# Designing a minibinder against a Dysgonomonas adhesin-like protein

A phenylalanine on one of the target's strands gave this site its most distinctive feature: an aromatic ring on which a binder helix could rest. Elsewhere the site offered polar loops and a helical stretch that mixed aromatic and charged side chains. The target was a surface-adhesin protein E-like domain-containing protein from an unclassified Dysgonomonas, and the binder was a 72-residue minibinder with three helices. All structures and binding effects described here were computed, and none was measured.

Target sequence: MHKILFSFVFIFTTFLTYAQNTIDDKWKLFAVTEDGVEVYLDTTSIKRVNNEYRVLSKKVYATALAKENYKETFVAAFSKTEKKPEKVAKKMKRWDDLAYTIVEYSFDCLNKRFRTLTITDYSSKNKEIVKTKTPKNRGWTNIEGDDMGDLMRFFVCDYEQ

Starting binder sequence: VTEEDVAELEELAERYARARGRDRAKVVLEFVARFRAITGRRPPSSYSSWAEMIDDILLRFRGLLVELLGEE

The two are predicted to dock like this:
């Protein structure tokens, strides 16, 4: 009797804690990268569109290293074409307050494929820095295997089944 | 970044999209080598998967190229 009642109270308490965390923070932590990017999924955004499952992901640049690595990639790519450092610095200035990126993914659950639909960078004041949309004719990428992309597909595709 | 750079990365991404088994890692190594040729750096350790890395880099480099050409 006490074991059954205690187990029910424990399960109920655990469920309330989980549900509260879900309600208070729709962004569920999915992964943390080696350089400290925190990758969240918005489980309330998961929806079926035709034969695709879509989800929003939030990438938080939680360390100075993560933010610097992001910016240095684009500085290096831009500098290959633009040789004047002051023009590179001016172009890249809009990312000085980069805080997070919202990514929309689409999953083909049956064929184990995915693609990115949009990438939007935001400042710490929630201002859009830049938005990039995938061309409509962009193909799918195979994610079958044991990488985290396939794990994300499994999570998204089974979420409301 | 030039149009040729982005086109080469896009071709590698299409090969990766079809790759199976050991060919997946082989294509990623070629993608990383081309990324290094463009930037002088390895891709950052900011990705949870190779598929995510390839898509993100392509979209961002295509976006940079459009901004460079859009100033014409």
């Amino acid at each position: 009797m006490h074991k059954i009642l205690f187990s029910f109270v424990f399960i109920f308490t655990t469920f309330l804690t989980y549900a509260q965390n879900t309600i208070d923070d729709k962004w569920k932590l999915f992964a943390v990268t080696e350089d400290g990017v925190e990758v969240y999924l918005d489980t309330t955004s998961i929806k079926r569109v035709n034969n695709e499952y879509r989800v929003l992901s939030k990438k938080v640049y939680a360390t100075a290293l993560a933010k610097e690595n992001y910016k240095e990639t684009f500085v290096a790519a831009f500098s290959k074409t633009e040789k004047k450092p002051e023009k590179v610095a001016k172009k890249m200035k809009r990312w000085d307050d980069l805080a997070y990126t919202i990514v929309e993914y689409s999953f083909d659950c049956l064929n184990k494929r995915f693609r990115t639909l949009t990438i939007t960078d935001y400042s710490s004041k929630n201002k859009e820095i830049v938005k990039t949309k995938t061309p409509k004719n962009r193909g799918w990428t195979n994610i079958e295997g044991d990488d985290m992309g396939d794990l994300m597909r499994f999570f998204v595709c089974d979420y409301e089944q | 970044v030039t149009e040729e750079d982005v086109a080469e990365l896009e071709e590698l991404a299409e090969r990766y999209a079809r790759a199976r088994g050991r060919d997946r890692a082989k294509v990623v190594l070629e993608f990383v080598a081309r990324f290094r040729a463009i930037t002088g750096r390895r891709p950052p350790s900011s990705y949870s998967s190779w598929a995510e890395m390839i898509d993100d880099i392509l979209l961002r480099f295509r976006g940079l190229l459009v901004e460079l050409l859009g100033e014409e």

In the starting model, the binder's third helix reached from target Phe114 to target Phe74 and Phe78. Its first helix met target Thr141 and Asn142, while the loop after its second helix hydrogen-bonded to target Thr33, Glu34 and Asp35. Each mutant carried a pair of binder substitutions and was compared with the running best, initially the starting design.

## 1. R41M and F61A

Together, R41M and F61A were predicted to weaken binding. Binder Arg41, in the loop after the second helix, had formed a salt bridge with target Glu72. Methionine, which has no charge, lay against target Ala76 instead. In the third helix, binder Phe61 had rested on target Ala77, whereas the short alanine found no lasting partner. Binder Asp5 also lost its salt bridge to target Lys80. New contacts, including a salt bridge from binder Glu71 to target Lys87, apparently did not compensate, and the starting design was kept.

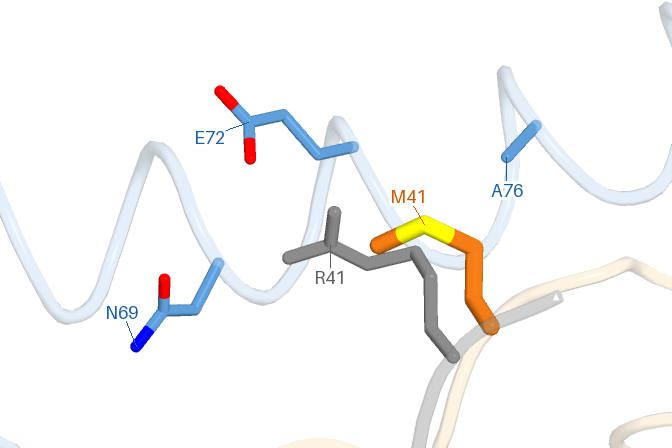
R41M near target Asn69, Glu72 and Ala76, with the old side chain in gray, the new one in orange and target residues in blue. Dashes in these pictures mark polar contacts in a single prediction; the text follows the consensus of the predictions, so the two can differ.

## 2. A17L and A37G

The mutant carrying A17L and A37G showed a large predicted loss and was dropped. Binder Ala17, in the first helix, had sat against target Thr141 and shared a backbone hydrogen bond with target Asn142. Binder Ala37 had only grazed target Lys80. The mutant could not be placed reliably on the target, so its contacts were unknown. Leucine may have crowded a close approach between backbones, or the flexible glycine may have destabilized the second helix.

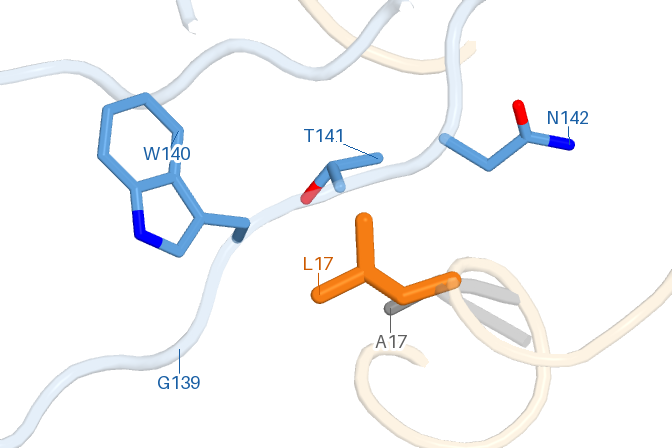
A17L laid onto the earlier design's pose, beside target Trp140, Thr141 and Asn142.

## 3. D5E and A51R

D5E with A51R was predicted to be highly damaging, and neither was retained. Binder Asp5, in the first helix, had paired with target Lys80, and binder Ala51, in the third, had touched the ring of target Phe114. No dependable model of the new complex emerged. Glutamate preserved the negative charge, so the likelier problem was the long, charged arginine at a nonpolar contact, although the pair did not separate these effects.

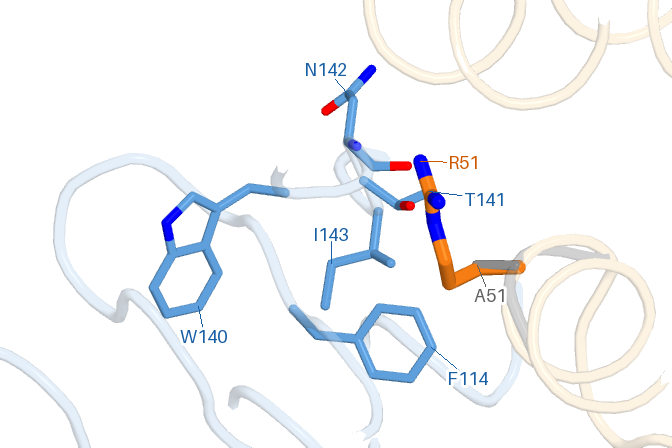
A51R superimposed on the earlier pose, with target Phe114, Thr141 and Ile143.

## 4. V28I and L59R

With V28I and L59R, the binder was predicted to bind far more weakly. Binder Val28, in the second helix, had made no consistent contact with the target. Binder Leu59, in the third, had nestled among target Thr116, Ile119, Thr132 and Thr134, whose methyl groups suit an aliphatic side chain. The mutant's position was uncertain, but burying a charge in that patch would plausibly have been costly. The running best did not change.

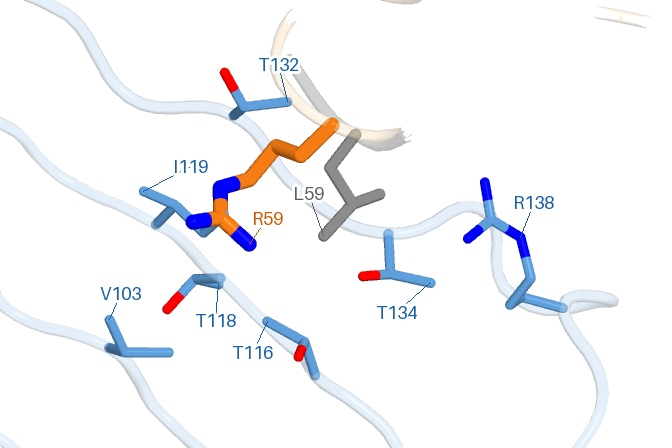
L59R overlaid on the earlier pose among target Thr116, Ile119, Thr132 and Thr134.

## 5. I38L and S49E

A large predicted loss followed I38L and S49E, and the pair was discarded. Binder Ile38, in the second helix, had only brushed target Ala76 and Lys80, just as the binder's loop residue Ser49 had brushed target Met148 and Gly149. Such light contacts did not explain the result, and the mutant had no convincing bound arrangement. One possibility was repulsion between the new glutamate and nearby target Asp35 and Asp147.

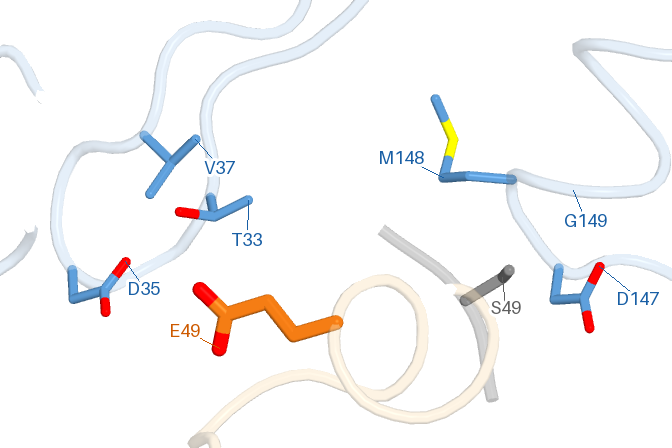
S49E laid onto the earlier pose near target Asp35, Asp147, Met148 and Gly149.

## 6. S48D and L68H

S48D and L68H were predicted to weaken binding greatly. Binder Ser48, in the loop before the third helix, had lain at the fringe of target Thr33, Met148 and Gly149. Binder Leu68, late in that helix, had leaned on target Phe78 and Thr81. With no trustworthy placement for the mutant, the cause remained open: the more polar histidine may have spoiled a hydrophobic contact, or aspartate may have fitted the loop poorly. Neither was carried forward.

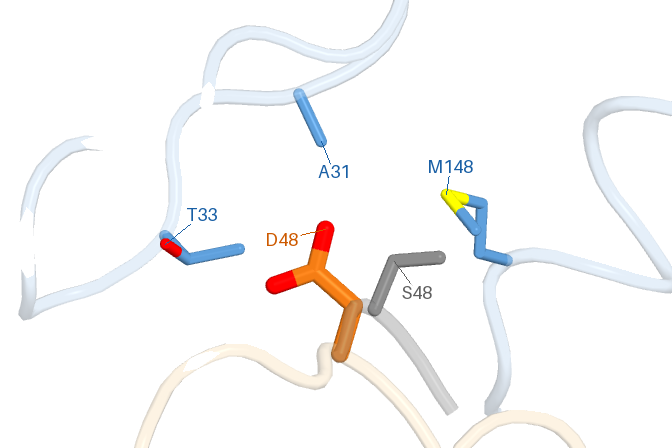
S48D with target Ala31, Thr33 and Met148.

## 7. F61H and L64F

The combination of F61H and L64F was predicted to be severely damaging and was set aside. Both positions lay in the binder's third helix, where Phe61 had met target Ala77 and Leu64 had met target Phe74. The new contacts could not be established. Histidine made one position more polar and phenylalanine made the other bulkier, so either could have upset the fit against the target's helical surface.

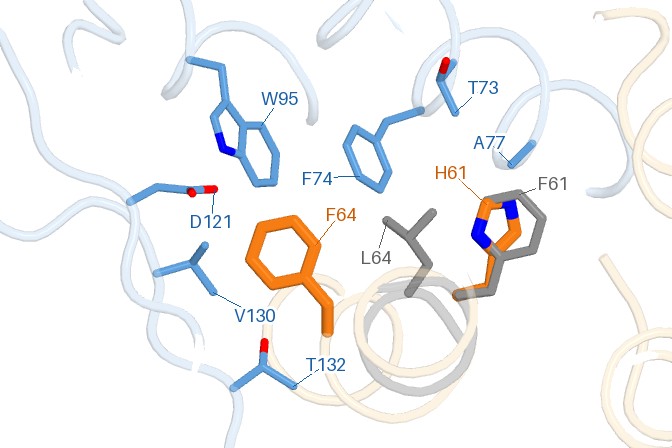
L64F and F61H superimposed on the earlier pose, with target Thr73, Phe74, Ala77 and Trp95.

## 8. A17M and R60N

The A17M and R60N mutant was predicted to bind much more weakly, leaving the starting design in place. Binder Arg60, in the third helix, had hydrogen-bonded to target Tyr70, lain against target Tyr70 and Phe74, and formed a salt bridge with target Asp121. Asparagine, short and neutral, probably could not reproduce that combination. Methionine, like leucine before it, also added bulk where binder Ala17 had approached target Thr141 and Asn142. No reliable complex was obtained to distinguish these explanations.

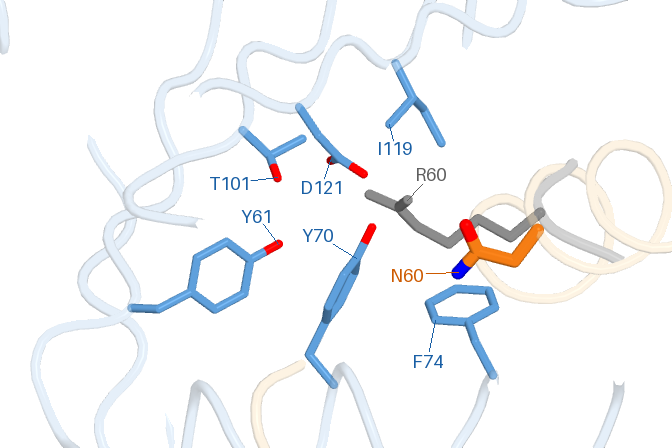
R60N overlaid on the earlier pose beside target Tyr70, Phe74, Ile119 and Asp121.

## 9. R20H and W50P

R20H and W50P were predicted to strengthen binding, and this mutant became the running best. Binder Arg20, in the loop after the first helix, had skimmed target Asn142 and Glu144, and histidine only skimmed Glu144. Neither tryptophan nor proline at binder position 50 held a steady target contact, so the direct contacts did not explain the gain.

Proline often suits the first turn of a helix and may have steadied the start of the third. Elsewhere, binder Arg34 no longer sat close to the like charge of target Lys80, which may have helped, although binder Ser45 lost a backbone hydrogen bond with target Glu34.

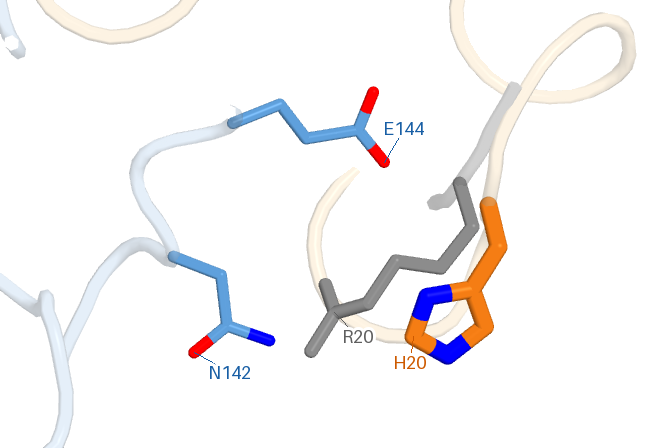
R20H beside target Asn142 and Glu144.

## 10. A51I and E52K

Against the new running best, A51I and E52K gave a large predicted loss and were not kept. Binder Glu52, in the third helix, had formed a salt bridge with target Lys59 and a hydrogen bond with target Tyr105. Like binder Ala51, it had also touched target Phe114. The mutant lacked a well-defined placement. Reversing the charge opposite a lysine was a plausible cause, although the branched isoleucine might also have fitted badly.

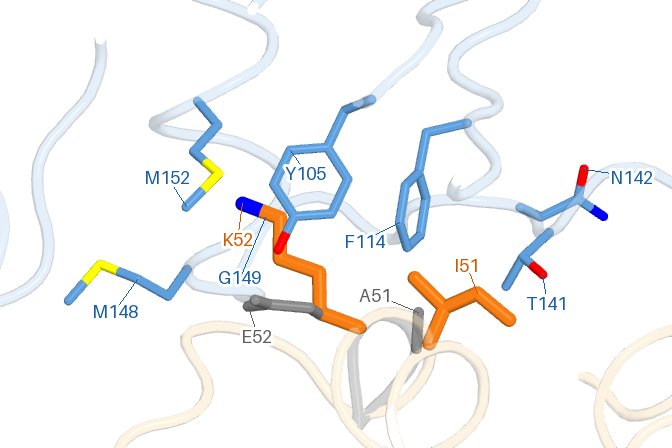
E52K and A51I laid onto the earlier pose, with target Tyr105, Phe114 and Met148.

## 11. P50W and D56T

P50W paired with D56T was predicted to weaken binding sharply. The restored binder Trp50 made only glancing contact with target Asp146. Farther along the third helix, binder Asp56 had formed a salt bridge with target Lys59, whereas threonine rested on target Ile119. Binder Arg24 also lost its salt bridge to target Glu144. The loss could have reflected the missing charge pairs, the removal of proline, or both. The running best kept Pro50 and Asp56.

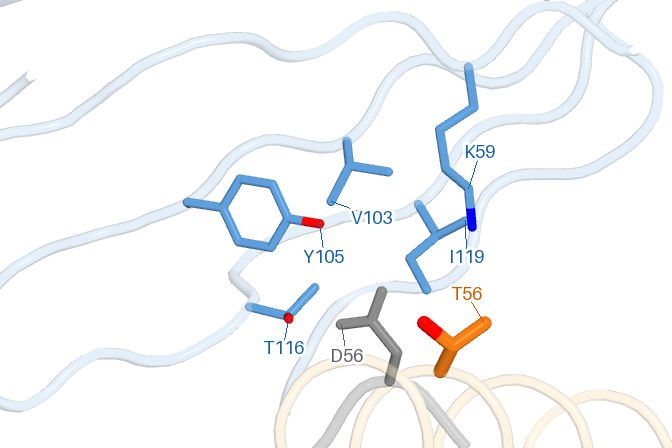
D56T with target Lys59, Tyr105, Thr116 and Ile119.

## 12. I57N and L65Y

The substitutions I57N and L65Y were predicted to be very damaging and were left behind. In the binder's third helix, Ile57 had contacted target Phe74 and Leu65 had contacted target Phe78. Aliphatic side chains suit such rings because they cover nonpolar surface without needing hydrogen-bond partners. The mutant could not be positioned with confidence, but the polarity of asparagine or the bulk of tyrosine may have disrupted this packing.

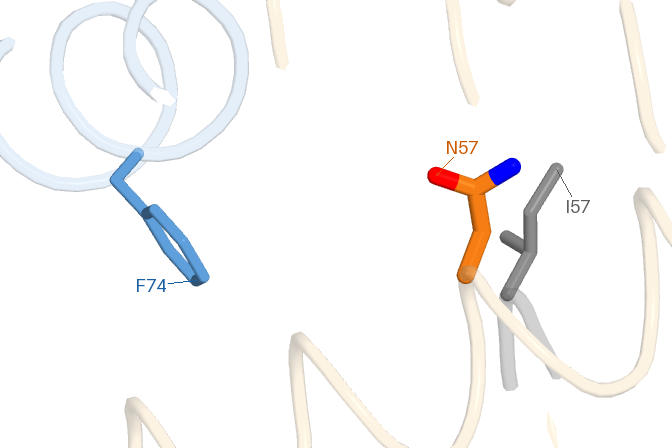
I57N next to target Phe74.

## 13. A17T and L69H

With A17T and L69H, predicted binding was far weaker, and the running best stood. In that design binder Ala17 had only lightly touched target Trp140 and Asn142, and threonine now settled against Trp140. Binder Leu69, near the end of the third helix, had fitted against target Phe78, Thr81 and Val88, while histidine kept no regular contact. Losing that largely hydrophobic packing may have outweighed the new contact, though threonine could have carried a cost of its own.

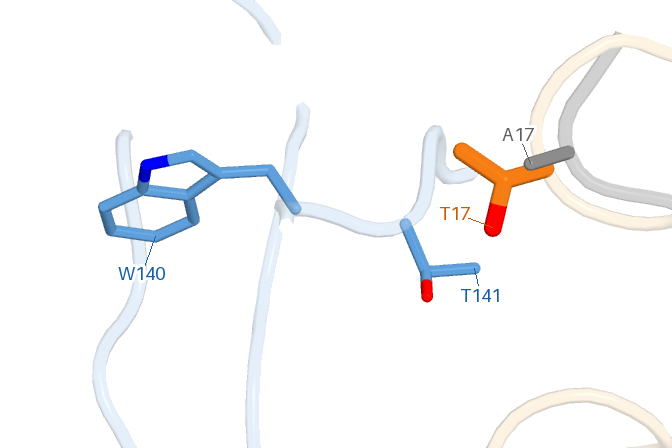
A17T beside target Trp140 and Thr141.

## 14. S48G and A51L

S48G and A51L produced a predicted gain, and both joined the running best. Binder Ala51 had reached only target Phe114. Leucine kept that contact, extended to target Thr141, Ile143 and Asp146, and made a backbone hydrogen bond to Asp146. Binder Ser48 had lain against target Met148, which glycine merely grazed.

Binder Ala19 and Arg24 also gained hydrogen bonds to target Asn142, although Arg24 lost its salt bridge with target Glu144. Leucine probably filled space that alanine had left empty, but glycine may have contributed by letting the loop adjust.

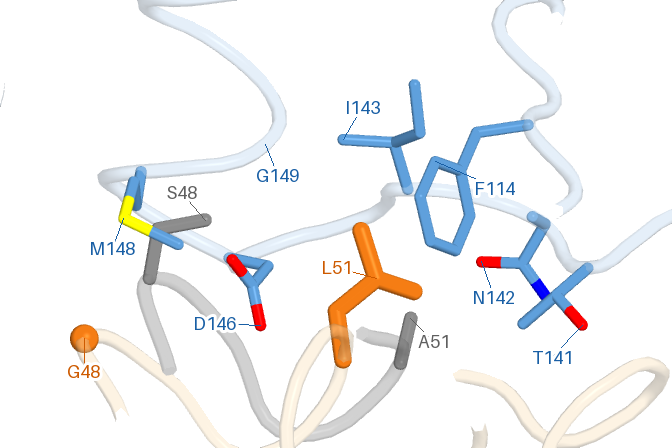
A51L and S48G with target Phe114, Thr141, Ile143, Asp146 and Met148.

## 15. L51K and L64V

The L51K and L64V mutant was predicted to bind more weakly and was not adopted. Binder Lys51 still lay against target Phe114 and Thr141, and it hydrogen-bonded to Thr141 and the backbone of target Gly139. However, it lacked leucine's contacts with target Ile143 and Asp146, and binder Ala17 lost its hydrogen bonds to target Asn142. Binder Val64 touched target Ala77 and Phe78 as well as leucine's partner, Phe74. The added contacts apparently did not repay those lost along the target loop.

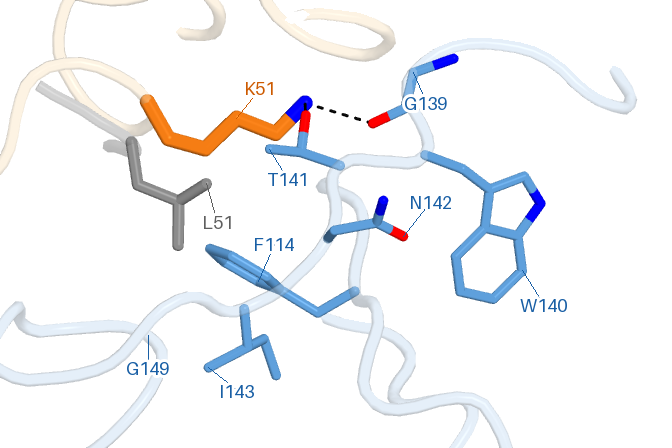
L51K among target Phe114, Gly139, Thr141 and Ile143.

## 16. S46A and E67Q

S46A together with E67Q was predicted to be damaging, so the running best was unchanged. The binder's loop residue Ser46 had hydrogen-bonded to target Asp35, and binder Glu67, in the third helix, had formed a salt bridge with target Arg94. Alanine lacked the hydroxyl and glutamine lacked the charge, and each stayed only marginally in touch with its former partner. Removing either polar interaction could have accounted for the loss.

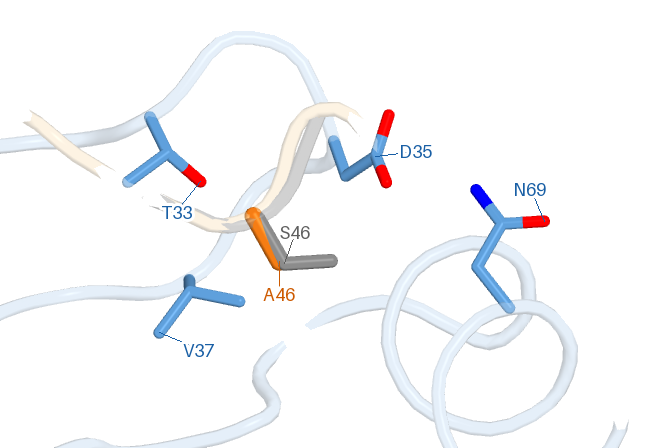
S46A near target Thr33, Asp35, Val37 and Asn69.

## 17. L51Q and L59T

L51Q and L59T brought a large predicted loss and were rejected. Binder Leu51 had covered the patch around target Phe114 and Ile143, while binder Leu59 had met target Thr116, Ile119 and Thr134. No credible bound structure was found for the mutant. Both substitutions put polar groups at largely nonpolar contacts, which probably deprived the third helix of much of its anchoring.

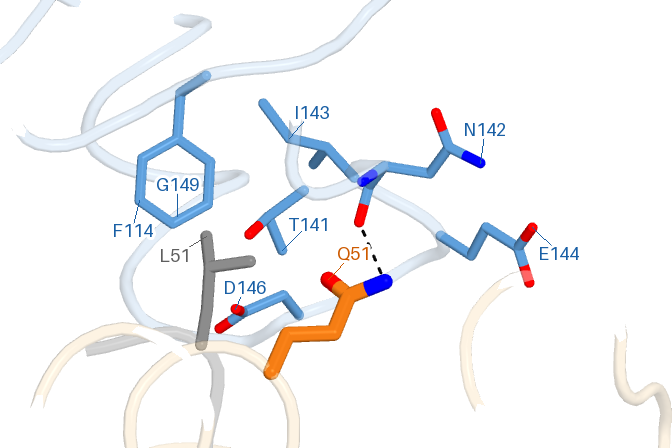
L51Q with target Phe114, Thr141, Ile143 and Asp146.

## 18. L59I and L68I

With L59I and L68I, the binder was predicted to bind more tightly, and both were carried forward. Binder Ile59 retained leucine's contacts with target Thr116, Ile119 and Thr134 and added target Thr132. Binder Ile68 rested on target Phe78, as leucine had. Elsewhere, binder Leu64 gained contact with target Ala77, while some packing was lost, including that of binder Phe61 on target Phe74. Changing shape while preserving hydrophobicity may have seated the helix better, though neither substitution was tested alone.

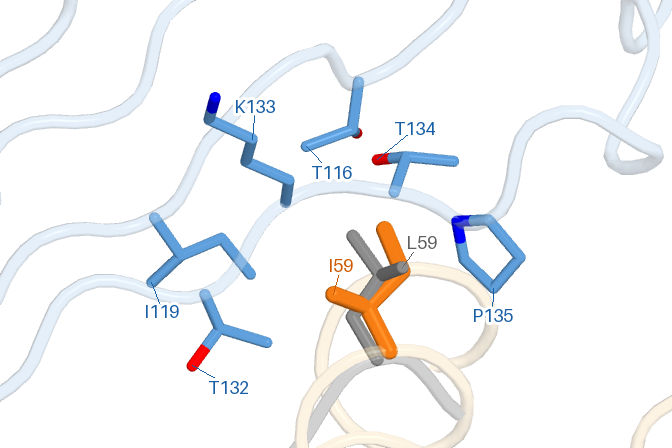
L59I among target Thr116, Ile119, Thr132 and Thr134.

## The overall best design

Mutant 18 was the overall best and was predicted to bind far more tightly than the starting design, with a confidently modelled interface. It carried R20H, S48G, W50P, A51L, L59I and L68I.

Final binder sequence: VTEEDVAELEELAERYARAHGRDRAKVVLEFVARFRAITGRRPPSSYGSPLEMIDDILIRFRGLLVEILGEE

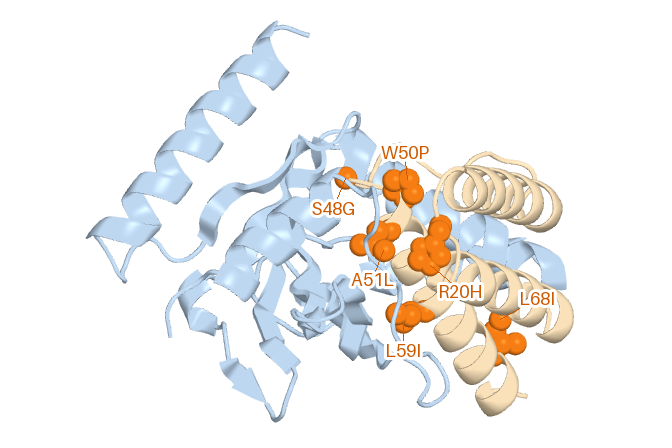
The final complex, with the target in pale blue, the binder in pale orange and the side chains that differ from the start as orange spheres.

## What the predictions favored

The predictions favored a third helix with well-fitted hydrophobic side chains along its length. Binder position 51 suited leucine against target Phe114 and Ile143, and position 59 suited isoleucine or leucine against target Ile119 and the surrounding threonines. Binder Phe61, Leu64 and Ile68 covered the helical surface around target Phe74, Ala77 and Phe78.

Around this packing, the favored designs kept complementary polar groups. Binder Glu52 and Asp56 faced target Lys59, binder Arg60 bridged target Tyr70 and Asp121, binder Glu67 paired with target Arg94, and binder Ser46 hydrogen-bonded to target Asp35. A small alanine at binder position 17 allowed a backbone approach to target Asn142, with binder His20 and Arg24 engaging target Glu144 nearby. Binder Gly48 and Pro50 accompanied predicted gains, perhaps by shaping the entry to the third helix.

Because substitutions came in pairs, these preferences remained inferences. Taken together, the predictions argued against enlarging binder position 17, placing polar or charged side chains on the hydrophobic face of the third helix, adding acids at binder positions 48 and 49, and removing or reversing charges that already had a partner on the target.